# Fitting a nanobody to nicotinate-nucleotide adenylyltransferase

The surface this binder covers is built mostly from beta strands, where aromatic and aliphatic side chains lie among lysines, arginines and a few acidic residues. It belongs to nicotinate-nucleotide adenylyltransferase from Flavobacteriaceae, and the binder is a nanobody of 124 residues.

Target sequence, possibly a single domain: MVAFVVQLYAQDPIQLPEITVVAKNYKYLNQTDSKDATLPVKLLQQKVANYDVKSQDFYSENYDYYTVSFYIPEGKVFAEYDSEGNIIRTIERYKDIALPKEITSAILKRFPKWTITKDIYLIRYNEKDGSKMKYKIALENGMERLKVKLDGAGNFL

Starting nanobody: QVQLVESVGGLVQPGDSLRLSCAASGPDFDRYAMAWFRQVPGKEREFVSHILLDWIIEYADSVEGRFTISRDSAKRTVYLQMNTLAPEDTAAYYCAATPIHELDDPRSGDYASWGQGTLVTVSS

Modelled complex:
């Protein structure tokens, strides 16, 4: 059977409404977002991404960059913005947060008799290279103590 | 450009402690990231520690837990507290500084300014 089928994708151009919900610094959010991150971490990262440098009393068009520090009980963020408000880089440090399941599973598999007593979560981001994540974990087993490091994927370092 | 001057090092015994300081001259001390490196003769210079602001801190694995970096903005000084020293810590120690916005990898030797170095000897 030979049938000419009108190209279904060759319809008259359809102008779909452009629905863009873009944070000013969506690349930062995309690179630092963690599915399992606690709400305080996510909210702080959103505040950093949407921070309006141009609206601040210290703003001047003569400065090439601005550094801003953000603090919550769970952690700290150092952020560097250009004069347009784009994030050039960030460094984040959080203490004693809920760990992702991938991280806790990797620790329990290797150290099944040990208890996690302290954690530090480190994130570095820059516009050029993206993000790198690291966990520093304190473990205890009775009187024995151990410190381990993992990357964002749960590989021991 | 910032100028860096390390304190006098020393000869110590294994297990001893020693504190190095690095005084920075020039404007805008708070806008610099600071680091310590060390070099054994005949070997490549090695990263020891880094500090940016008062809370962004890194250590080489070989010194973590034994060495502590800190800074005092009022005195324009960065410190390296070295505890539980071992013969393997014998080296010339260098203070380094670079503007925060120019620093890409704190562990690399791409710092803009360097001190002249100070010798620390741990007897064997």
């Amino acid at each position: 059977m030979v049938a000419f089928v009108v190209q279904l994708y060759a319809q008259d151009p359809i102008q779909l409404p452009e629905i863009t919900v873009v944070a000013k610094n969506y690349k930062y959010l995309n690179q630092t977002d963690s599915k399992d991150a606690t709400l305080p971490v996510k909210l702080l990262q959103q505040k950093v991404a949407n921070y309006d440098v141009k609206s601040q009393d210290f703003y001047s068009e003569n400065y090439d960059y601005y550094t801003v520090s953000f603090y919550i009980p769970e952690g700290k963020v150092f952020a560097e913005y250009d004069s347009e408000g784009n994030i050039i880089r960030t460094i984040e440090r959080y203490k004693d947060i809920a760990l992702p399941k991938e991280i806790t599973s990797a620790i329990l598999k290797r150290f099944p008799k040990w208890t996690i007593t302290k954690d530090i979560y480190l994130i570095r981001y820059n516009e050029k290279d993206g993000s790198k994540m690291k966990y520093k974990i304190a473990l205890e087993n009775g009187m024995e103590r151990l410190k381990v490091k993992l990357d964002g994927a749960g590989n021991f370092l | 450009q910032v100028q860096l001057v390390e304190s006098v090092g020393g000869l110590v015994q294994p297990g001893d402690s020693l504190r190095l300081s690095c005084a920075a001259s020039g404007p805008d001390f708070d806008r610099y990231a600071m680091a310590w490196f060390r070099q054994v003769p005949g070997k490549e210079r090695e990263f020891v520690s880094h500090i940016l602001l008062d809370w962004i801190i890194e250590y080489a694995d070989s010194v973590e837990g034994r060495f502590t970096i800190s800074r005092d903005s009022a005195k324009r000084t960065v410190y390296l507290q070295m505890n539980t020293l071992a013969p393997e810590d014998t080296a010339a120690y260098y203070c380094a500084a670079t503007p925060i916005h120019e620093l890409d990898d704190p562990r690399s030797g791409d710092y803009a300014s360097w001190g002249q170095g100070t010798l620390v000897t741990v007897s064997s």

All structures and binding effects described here come from a structure prediction model, not from laboratory tests. Numbering runs sequentially along each chain and follows no antibody scheme.

Each round makes two substitutions in the parent sequence, the best design so far, and they are carried forward only if predicted binding improves. Substituted positions always belong to the binder and lie in its recognition loops, CDR1, CDR2 and CDR3.

## Round 1

The substitutions are L to S at position 53 (CDR2) and H to R at position 101 (CDR3). L53 rests on target F78, while H101 packs against and hydrogen-bonds to target Y65. Would this be a step backward?

Prediction: Yes, binding worsens greatly. The model cannot place the binder with confidence. Serine offers less nonpolar surface and arginine lacks histidine's ring, so either could be responsible.

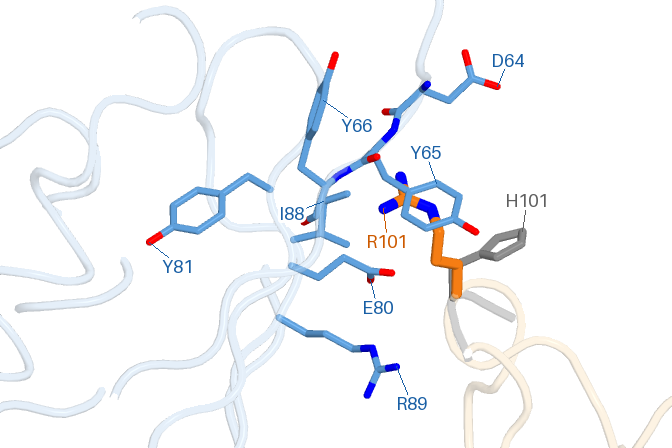
H to R at position 101 with target Y65, E80 and R89; the old side chain is gray, the new one orange and the target's residues blue. Here and below, any dashes link polar atoms that lie close in one sampled model; the text follows the consensus of the predictions, so the two can differ.

## Round 2

L to N at position 52 (CDR2) comes with I to F at position 100 (CDR3). Both original residues touch target F78, and I100 makes a backbone hydrogen bond to target R89. Does the pair improve recognition?

Prediction: No, recognition worsens sharply. No reliable pose emerges. Added polarity or bulk may spoil the packing around target F78.

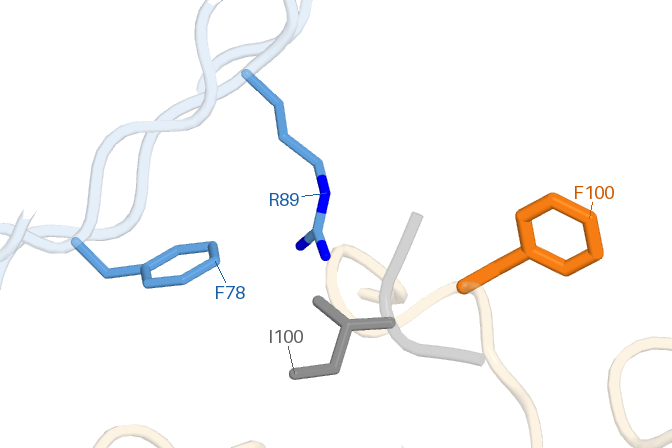
I to F at position 100, with target F78 and R89.

## Round 3

This round tries M to L at position 34 (CDR1) and I to L at position 56 (CDR2). M34 has no steady target contact, whereas I56 lies against target F78 and I91. Is this affinity-enhancing, affinity-reducing or affinity-neutral?

Prediction: Affinity-reducing. The binder's placement becomes uncertain. Both positions stay hydrophobic, suggesting that shape matters, either at the interface or within the nanobody.

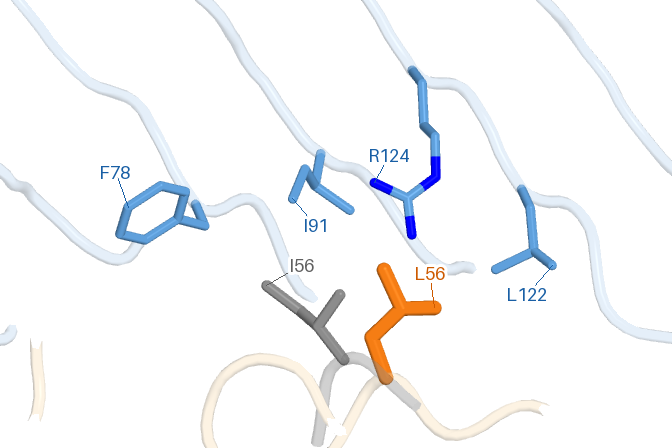
I to L at position 56, with target F78, I91, L122 and R124.

## Round 4

L to S at position 52 and I to M at position 100 replace two side chains that meet target F78. Would this set the binder back?

Prediction: Yes, binding worsens. The new contacts cannot be assigned reliably. Small serine or flexible methionine may cover the target's ring less snugly than the branched originals.

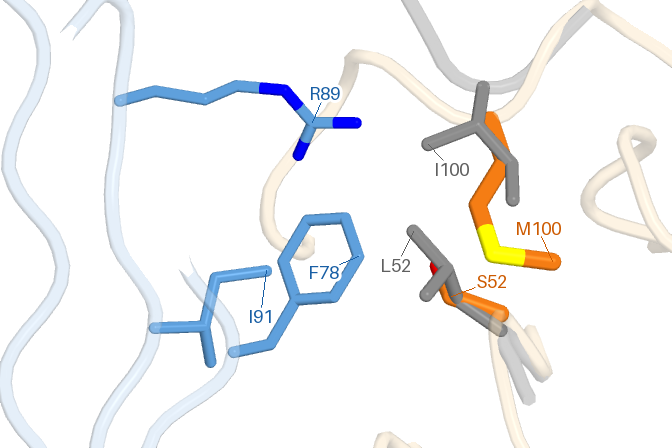
L to S at position 52 and I to M at position 100, with target F78, R89 and I91.

## Round 5

L to Y at position 52 accompanies H to I at position 101. L52 touches target F78, and H101 hydrogen-bonds to target Y65. Does the binder recognise its target better?

Prediction: No, recognition is much poorer. The model settles on no dependable arrangement. Tyrosine may crowd position 52, and isoleucine's side chain cannot form hydrogen bonds.

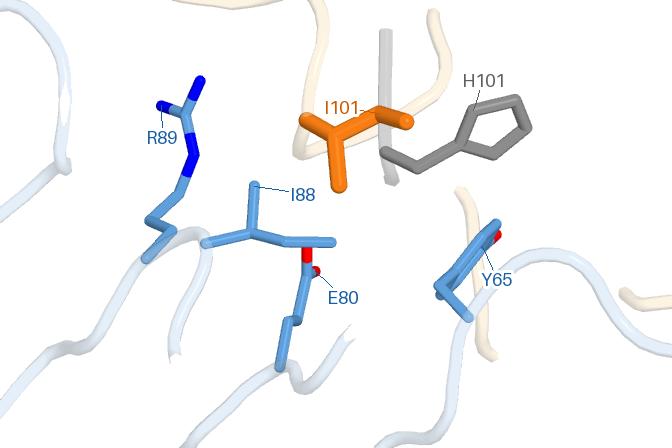
H to I at position 101, with target Y65, E80 and R89.

## Round 6

Next come W to Y at position 55 (CDR2) and I to M at position 56. W55 spans target K76, V77, F78 and R93, and I56 meets target F78 and I91. Is affinity enhanced, reduced or unchanged?

Prediction: Reduced. The pose is unresolved, but tyrosine's single ring plausibly covers less of this patch than tryptophan's two. Methionine may also contribute.

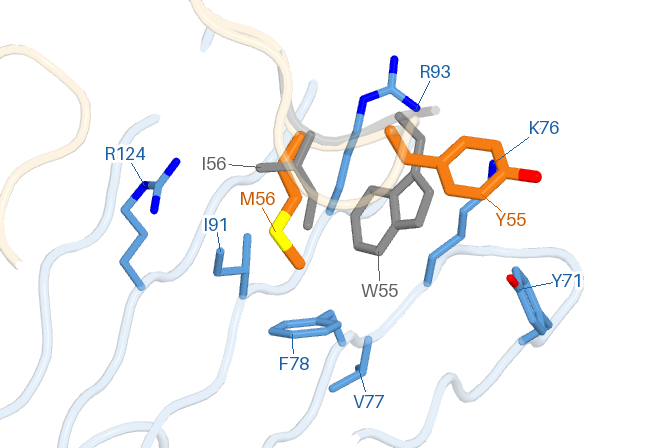
W to Y at position 55 and I to M at position 56, with target K76, F78, I91 and R93.

## Round 7

L to Y at position 52 is paired with I to K at position 56. Both original residues lean on target F78, and I56 also reaches target I91. Would the binder lose ground?

Prediction: Yes, binding weakens considerably. No trustworthy pose results. Lysine puts a charge beside nonpolar surface, which is probably costly, though the tyrosine shared with round 5 is also suspect.

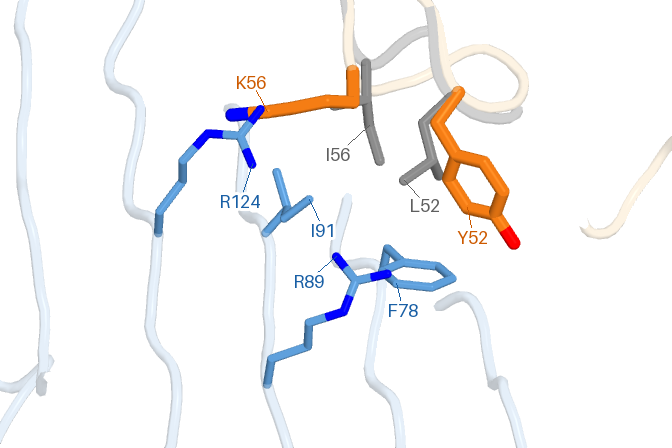
L to Y at position 52 and I to K at position 56, with target F78, I91 and R124.

## Round 8

The substitutions are E to Q at position 58 (CDR2) and L to N at position 103 (CDR3). E58 forms a salt bridge with target R124, while L103 only grazes target R89. Does recognition improve?

Prediction: No, it worsens. The binder's position is left in doubt. Neutral glutamine cannot keep the salt bridge, a plausible cause that this pair does not isolate.

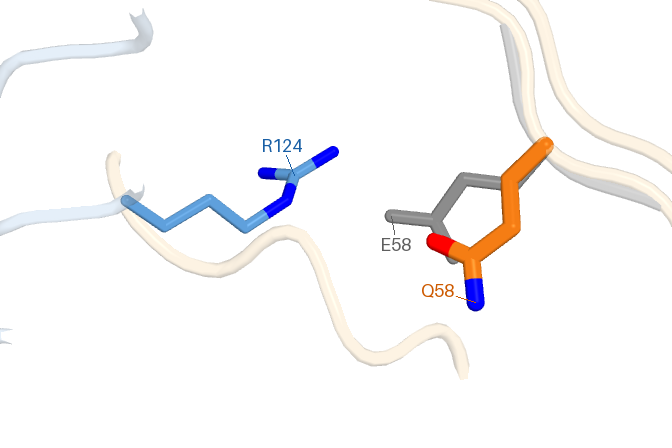
E to Q at position 58, with target R124.

## Round 9

I to V at position 56 joins H to K at position 101. I56 contacts target F78 and I91, and H101 engages target Y65. Is the pair affinity-enhancing, affinity-reducing or affinity-neutral?

Prediction: Strongly affinity-reducing. The interface is poorly defined. Arginine, isoleucine and lysine at position 101 all accompany large losses, hinting that histidine's compact polar ring suits this site.

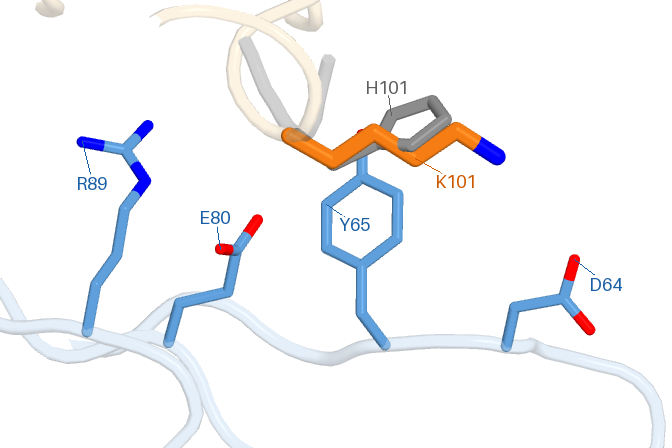
H to K at position 101, with target D64, Y65, E80 and R89.

## Round 10

L to I at position 52 and L to Q at position 53 alter neighbouring leucines that sit against target F78. Would this be a step backward?

Prediction: Yes, binding declines. No firm pose is found. The target's ring may accommodate a polar amide or a differently branched chain less well.

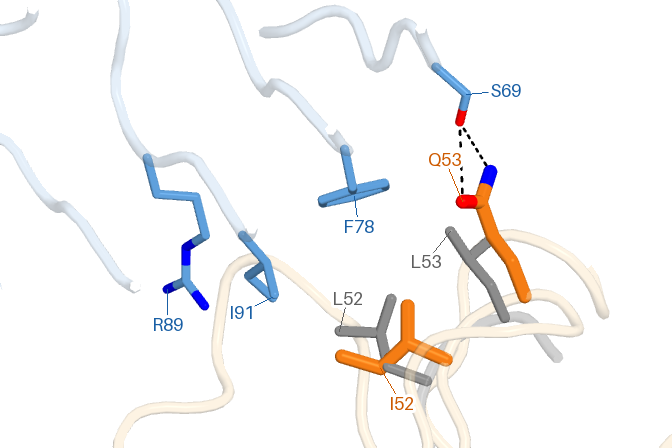
L to I at position 52 and L to Q at position 53, with target S69, F78 and I91.

## Round 11

Here L to P at position 53 comes with T to I at position 98 (CDR3). L53 touches target F78, while T98 has no consistent target partner. Does this confer improved recognition?

Prediction: No, recognition falls steeply. The binder has no assured placement. Proline restricts the backbone and may distort CDR2, although an indirect effect from position 98 is possible.

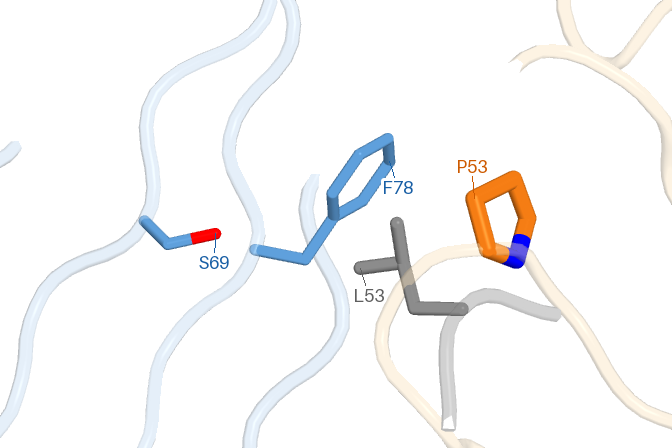
L to P at position 53, with target S69 and F78.

## Round 12

This variant carries L to V at position 53 and W to Q at position 55. Both original residues cover target F78, and W55 extends to target K76, V77 and R93. Does affinity rise, fall or hold?

Prediction: It falls a long way. New contacts are uncertain, but both substitutions remove nonpolar surface that probably helps seat CDR2.

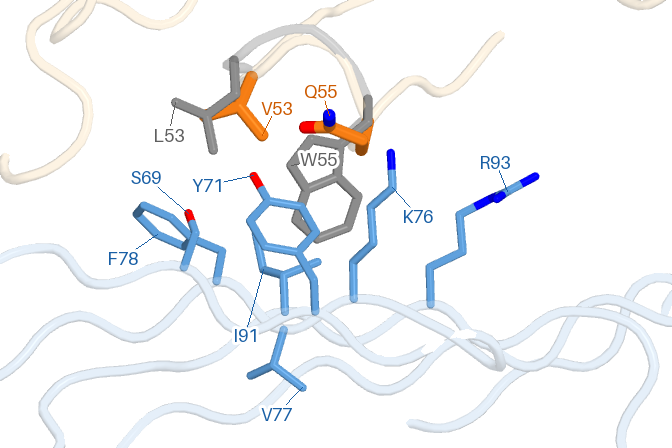
L to V at position 53 and W to Q at position 55, with target K76, V77, F78 and R93.

## Round 13

L to M at position 52 is combined with I to Y at position 56. L52 rests on target F78, and I56 on target F78 and I91. Would this set the binder back?

Prediction: No, binding takes a step forward, and both substitutions enter the parent sequence. The pose shifts. M52 now meets target I91, while Y56 lies against target I91, L122 and R124 and hydrogen-bonds to that arginine. Binder L53 gains target I91, and binder W55 trades target V77 for I91 and E92.

Tyrosine's ring seems to reach further across the strands, and unbranched methionine may adapt to the new fit while staying nonpolar. Neither can be credited alone.

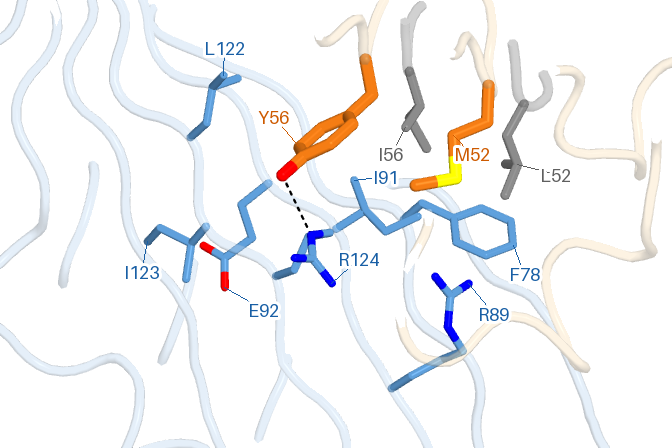
L to M at position 52 and I to Y at position 56, with target F78, I91, L122 and R124.

## Round 14

The substitutions are L to W at position 53 and W to K at position 55. Both original residues now contact target F78 and I91, with W55 also covering target K76, E92 and R93. Does recognition improve?

Prediction: No, it worsens greatly. The model finds no convincing pose. Tryptophan may overfill position 53, while lysine replaces a broad ring with positive charge near target K76 and R93.

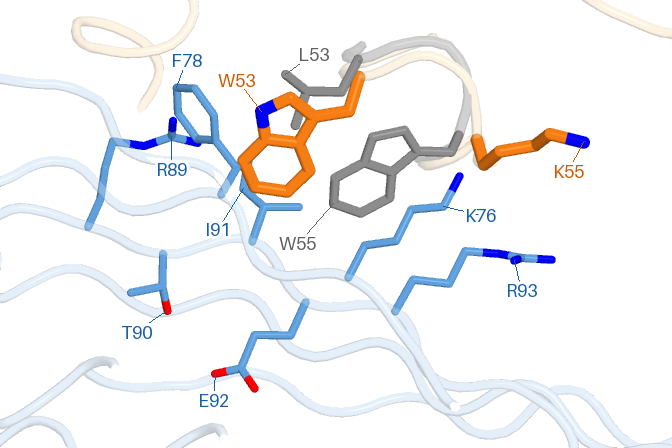
L to W at position 53 and W to K at position 55, with target K76, F78, I91 and R93.

## Round 15

Y to T at position 56 accompanies L to I at position 103. Y56 engages target I91, L122 and R124, whereas L103 just brushes target R89. Is this affinity-enhancing, affinity-reducing or affinity-neutral?

Prediction: Strongly affinity-reducing. The complex cannot be modelled reliably. Threonine is probably too short to replace tyrosine's contacts, though position 103 may share the blame.

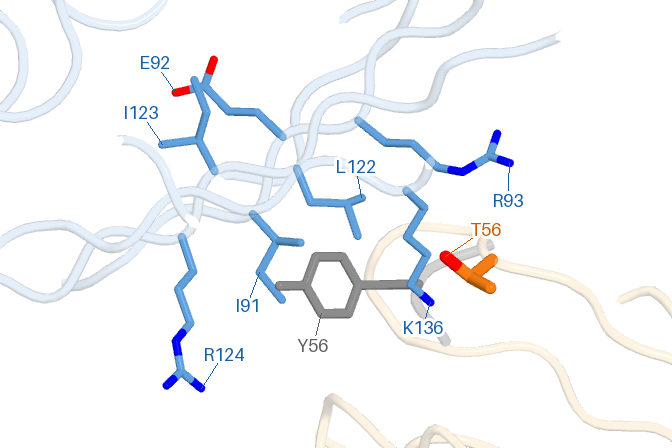
Y to T at position 56, with target I91, L122 and R124.

## Round 16

Y to Q at position 56 comes with H to Y at position 101. Y56 contacts target I91, L122 and R124. H101 now sits against target Y65 and E80, hydrogen-bonding to the latter. Would the binder lose ground?

Prediction: Yes, binding is far weaker. In a shifted pose, Q56 meets target R93, and Y101 meets target R89 and I91. Binder W55 loses target F78 and E92, and binder E58 loses a salt bridge to target K134.

Binder D28 gains a hydrogen bond to target Y65, and binder R31 touches that tyrosine and pairs with target E80. These additions apparently cannot make up for the disrupted contacts.

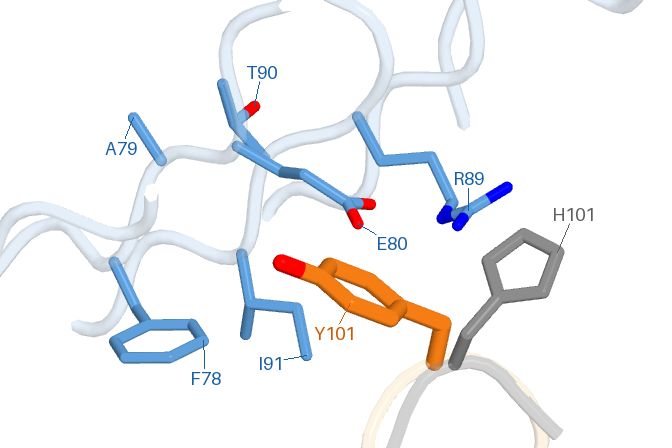
H to Y at position 101, with target E80, R89 and I91.

## Round 17

CDR3 receives D to S at position 104 and R to H at position 107. D104 makes a backbone hydrogen bond to target R124 and a salt bridge with target K128, and lies near negative target D129. R107 lies near positive target K134. Does the pair confer improved recognition?

Prediction: Yes, recognition improves greatly, and both substitutions join the parent sequence. S104 only skims target N126 and D129, and H107 lightly touches target R124. Binder Y56 gains target E92 but loses its hydrogen bond to target R124. Binder I100 leaves target F78, and binder H101 loses its backbone hydrogen bond to target E80.

The slight new contacts do not explain so large a gain. Relief of like-charge repulsion, at either position or both, is the likelier reason.

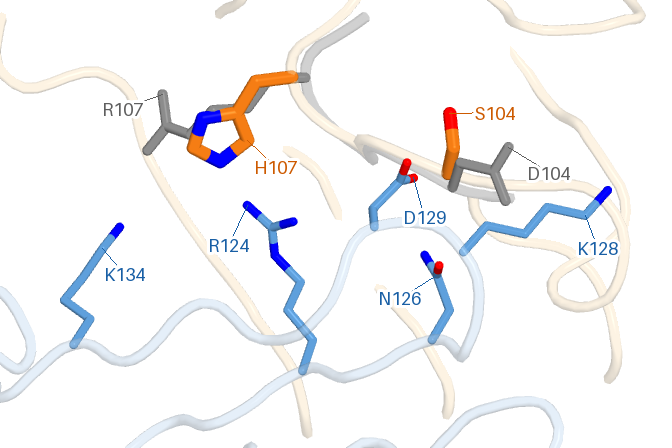
D to S at position 104 and R to H at position 107, with target R124, N126, K128, D129 and K134.

## Round 18

W to F at position 55 is paired with Y to G at position 56. W55 covers target K76, F78, I91, E92 and R93, and Y56 covers target I91, E92, L122, I123 and R124. Is affinity enhanced, reduced or unchanged?

Prediction: Greatly reduced. No secure pose remains. Shrinking one aromatic side chain and removing the other probably strips away much of the packing, and glycine may loosen the loop.

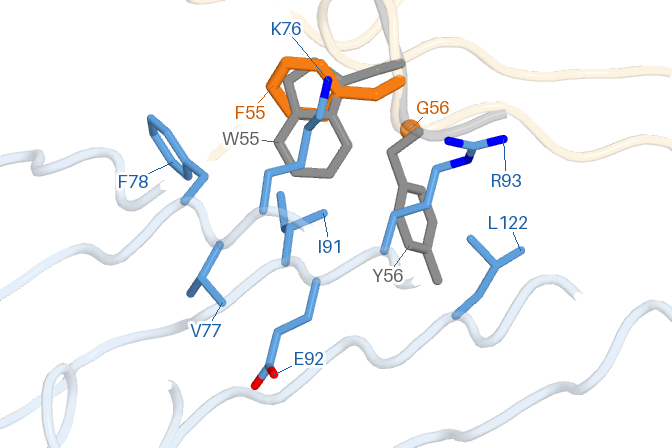
W to F at position 55 and Y to G at position 56, with target F78, I91, R93 and L122.

## What this target wants from a binder

The best design is that of round 17, predicted to bind far better than the starting nanobody and with a confidently modelled interface. It carries M52, Y56, S104 and H107.

Final sequence: QVQLVESVGGLVQPGDSLRLSCAASGPDFDRYAMAWFRQVPGKEREFVSHIMLDWYIEYADSVEGRFTISRDSAKRTVYLQMNTLAPEDTAAYYCAATPIHELSDPHSGDYASWGQGTLVTVSS

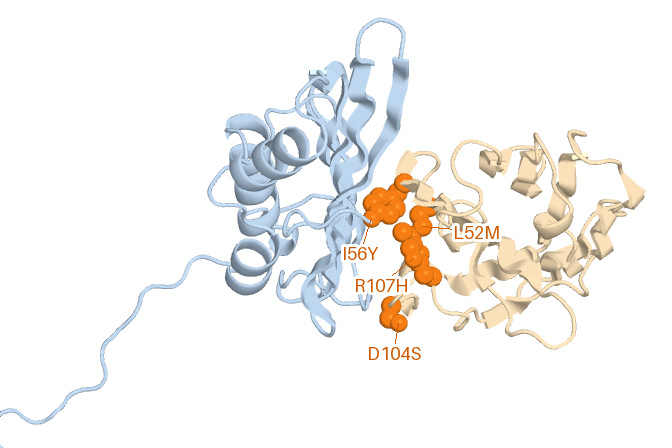
The whole final complex, with the target pale blue, the binder pale orange and the side chains that differ from the start as orange spheres.

The predictions favour a nonpolar and aromatic CDR2 over target F78 and I91: flexible methionine at position 52, leucine at 53, broad tryptophan at 55 and tyrosine at 56, reaching toward target L122 and R124. In CDR3 they favour histidine at 101, which touches target Y65 and hydrogen-bonds to target E80. Binder positions 100, 101 and 103 hold target R89 through backbone hydrogen bonds.

Around this core, acidic binder residues meet basic target residues in the model: E58 pairs with R124 and K134, D105 with R124, framework D61 with K149, and framework E64 with K136 and K149. Of these, only E58 is varied. Positions 104 and 107 appear better served by polar, largely uncharged side chains.

Because the substitutions come in pairs, each preference is an inference. Overall, the predictions favour keeping the salt bridge from position 58 and the histidine at 101, while avoiding small or strongly polar replacements in the CDR2 core and like charges facing target D129 and K134.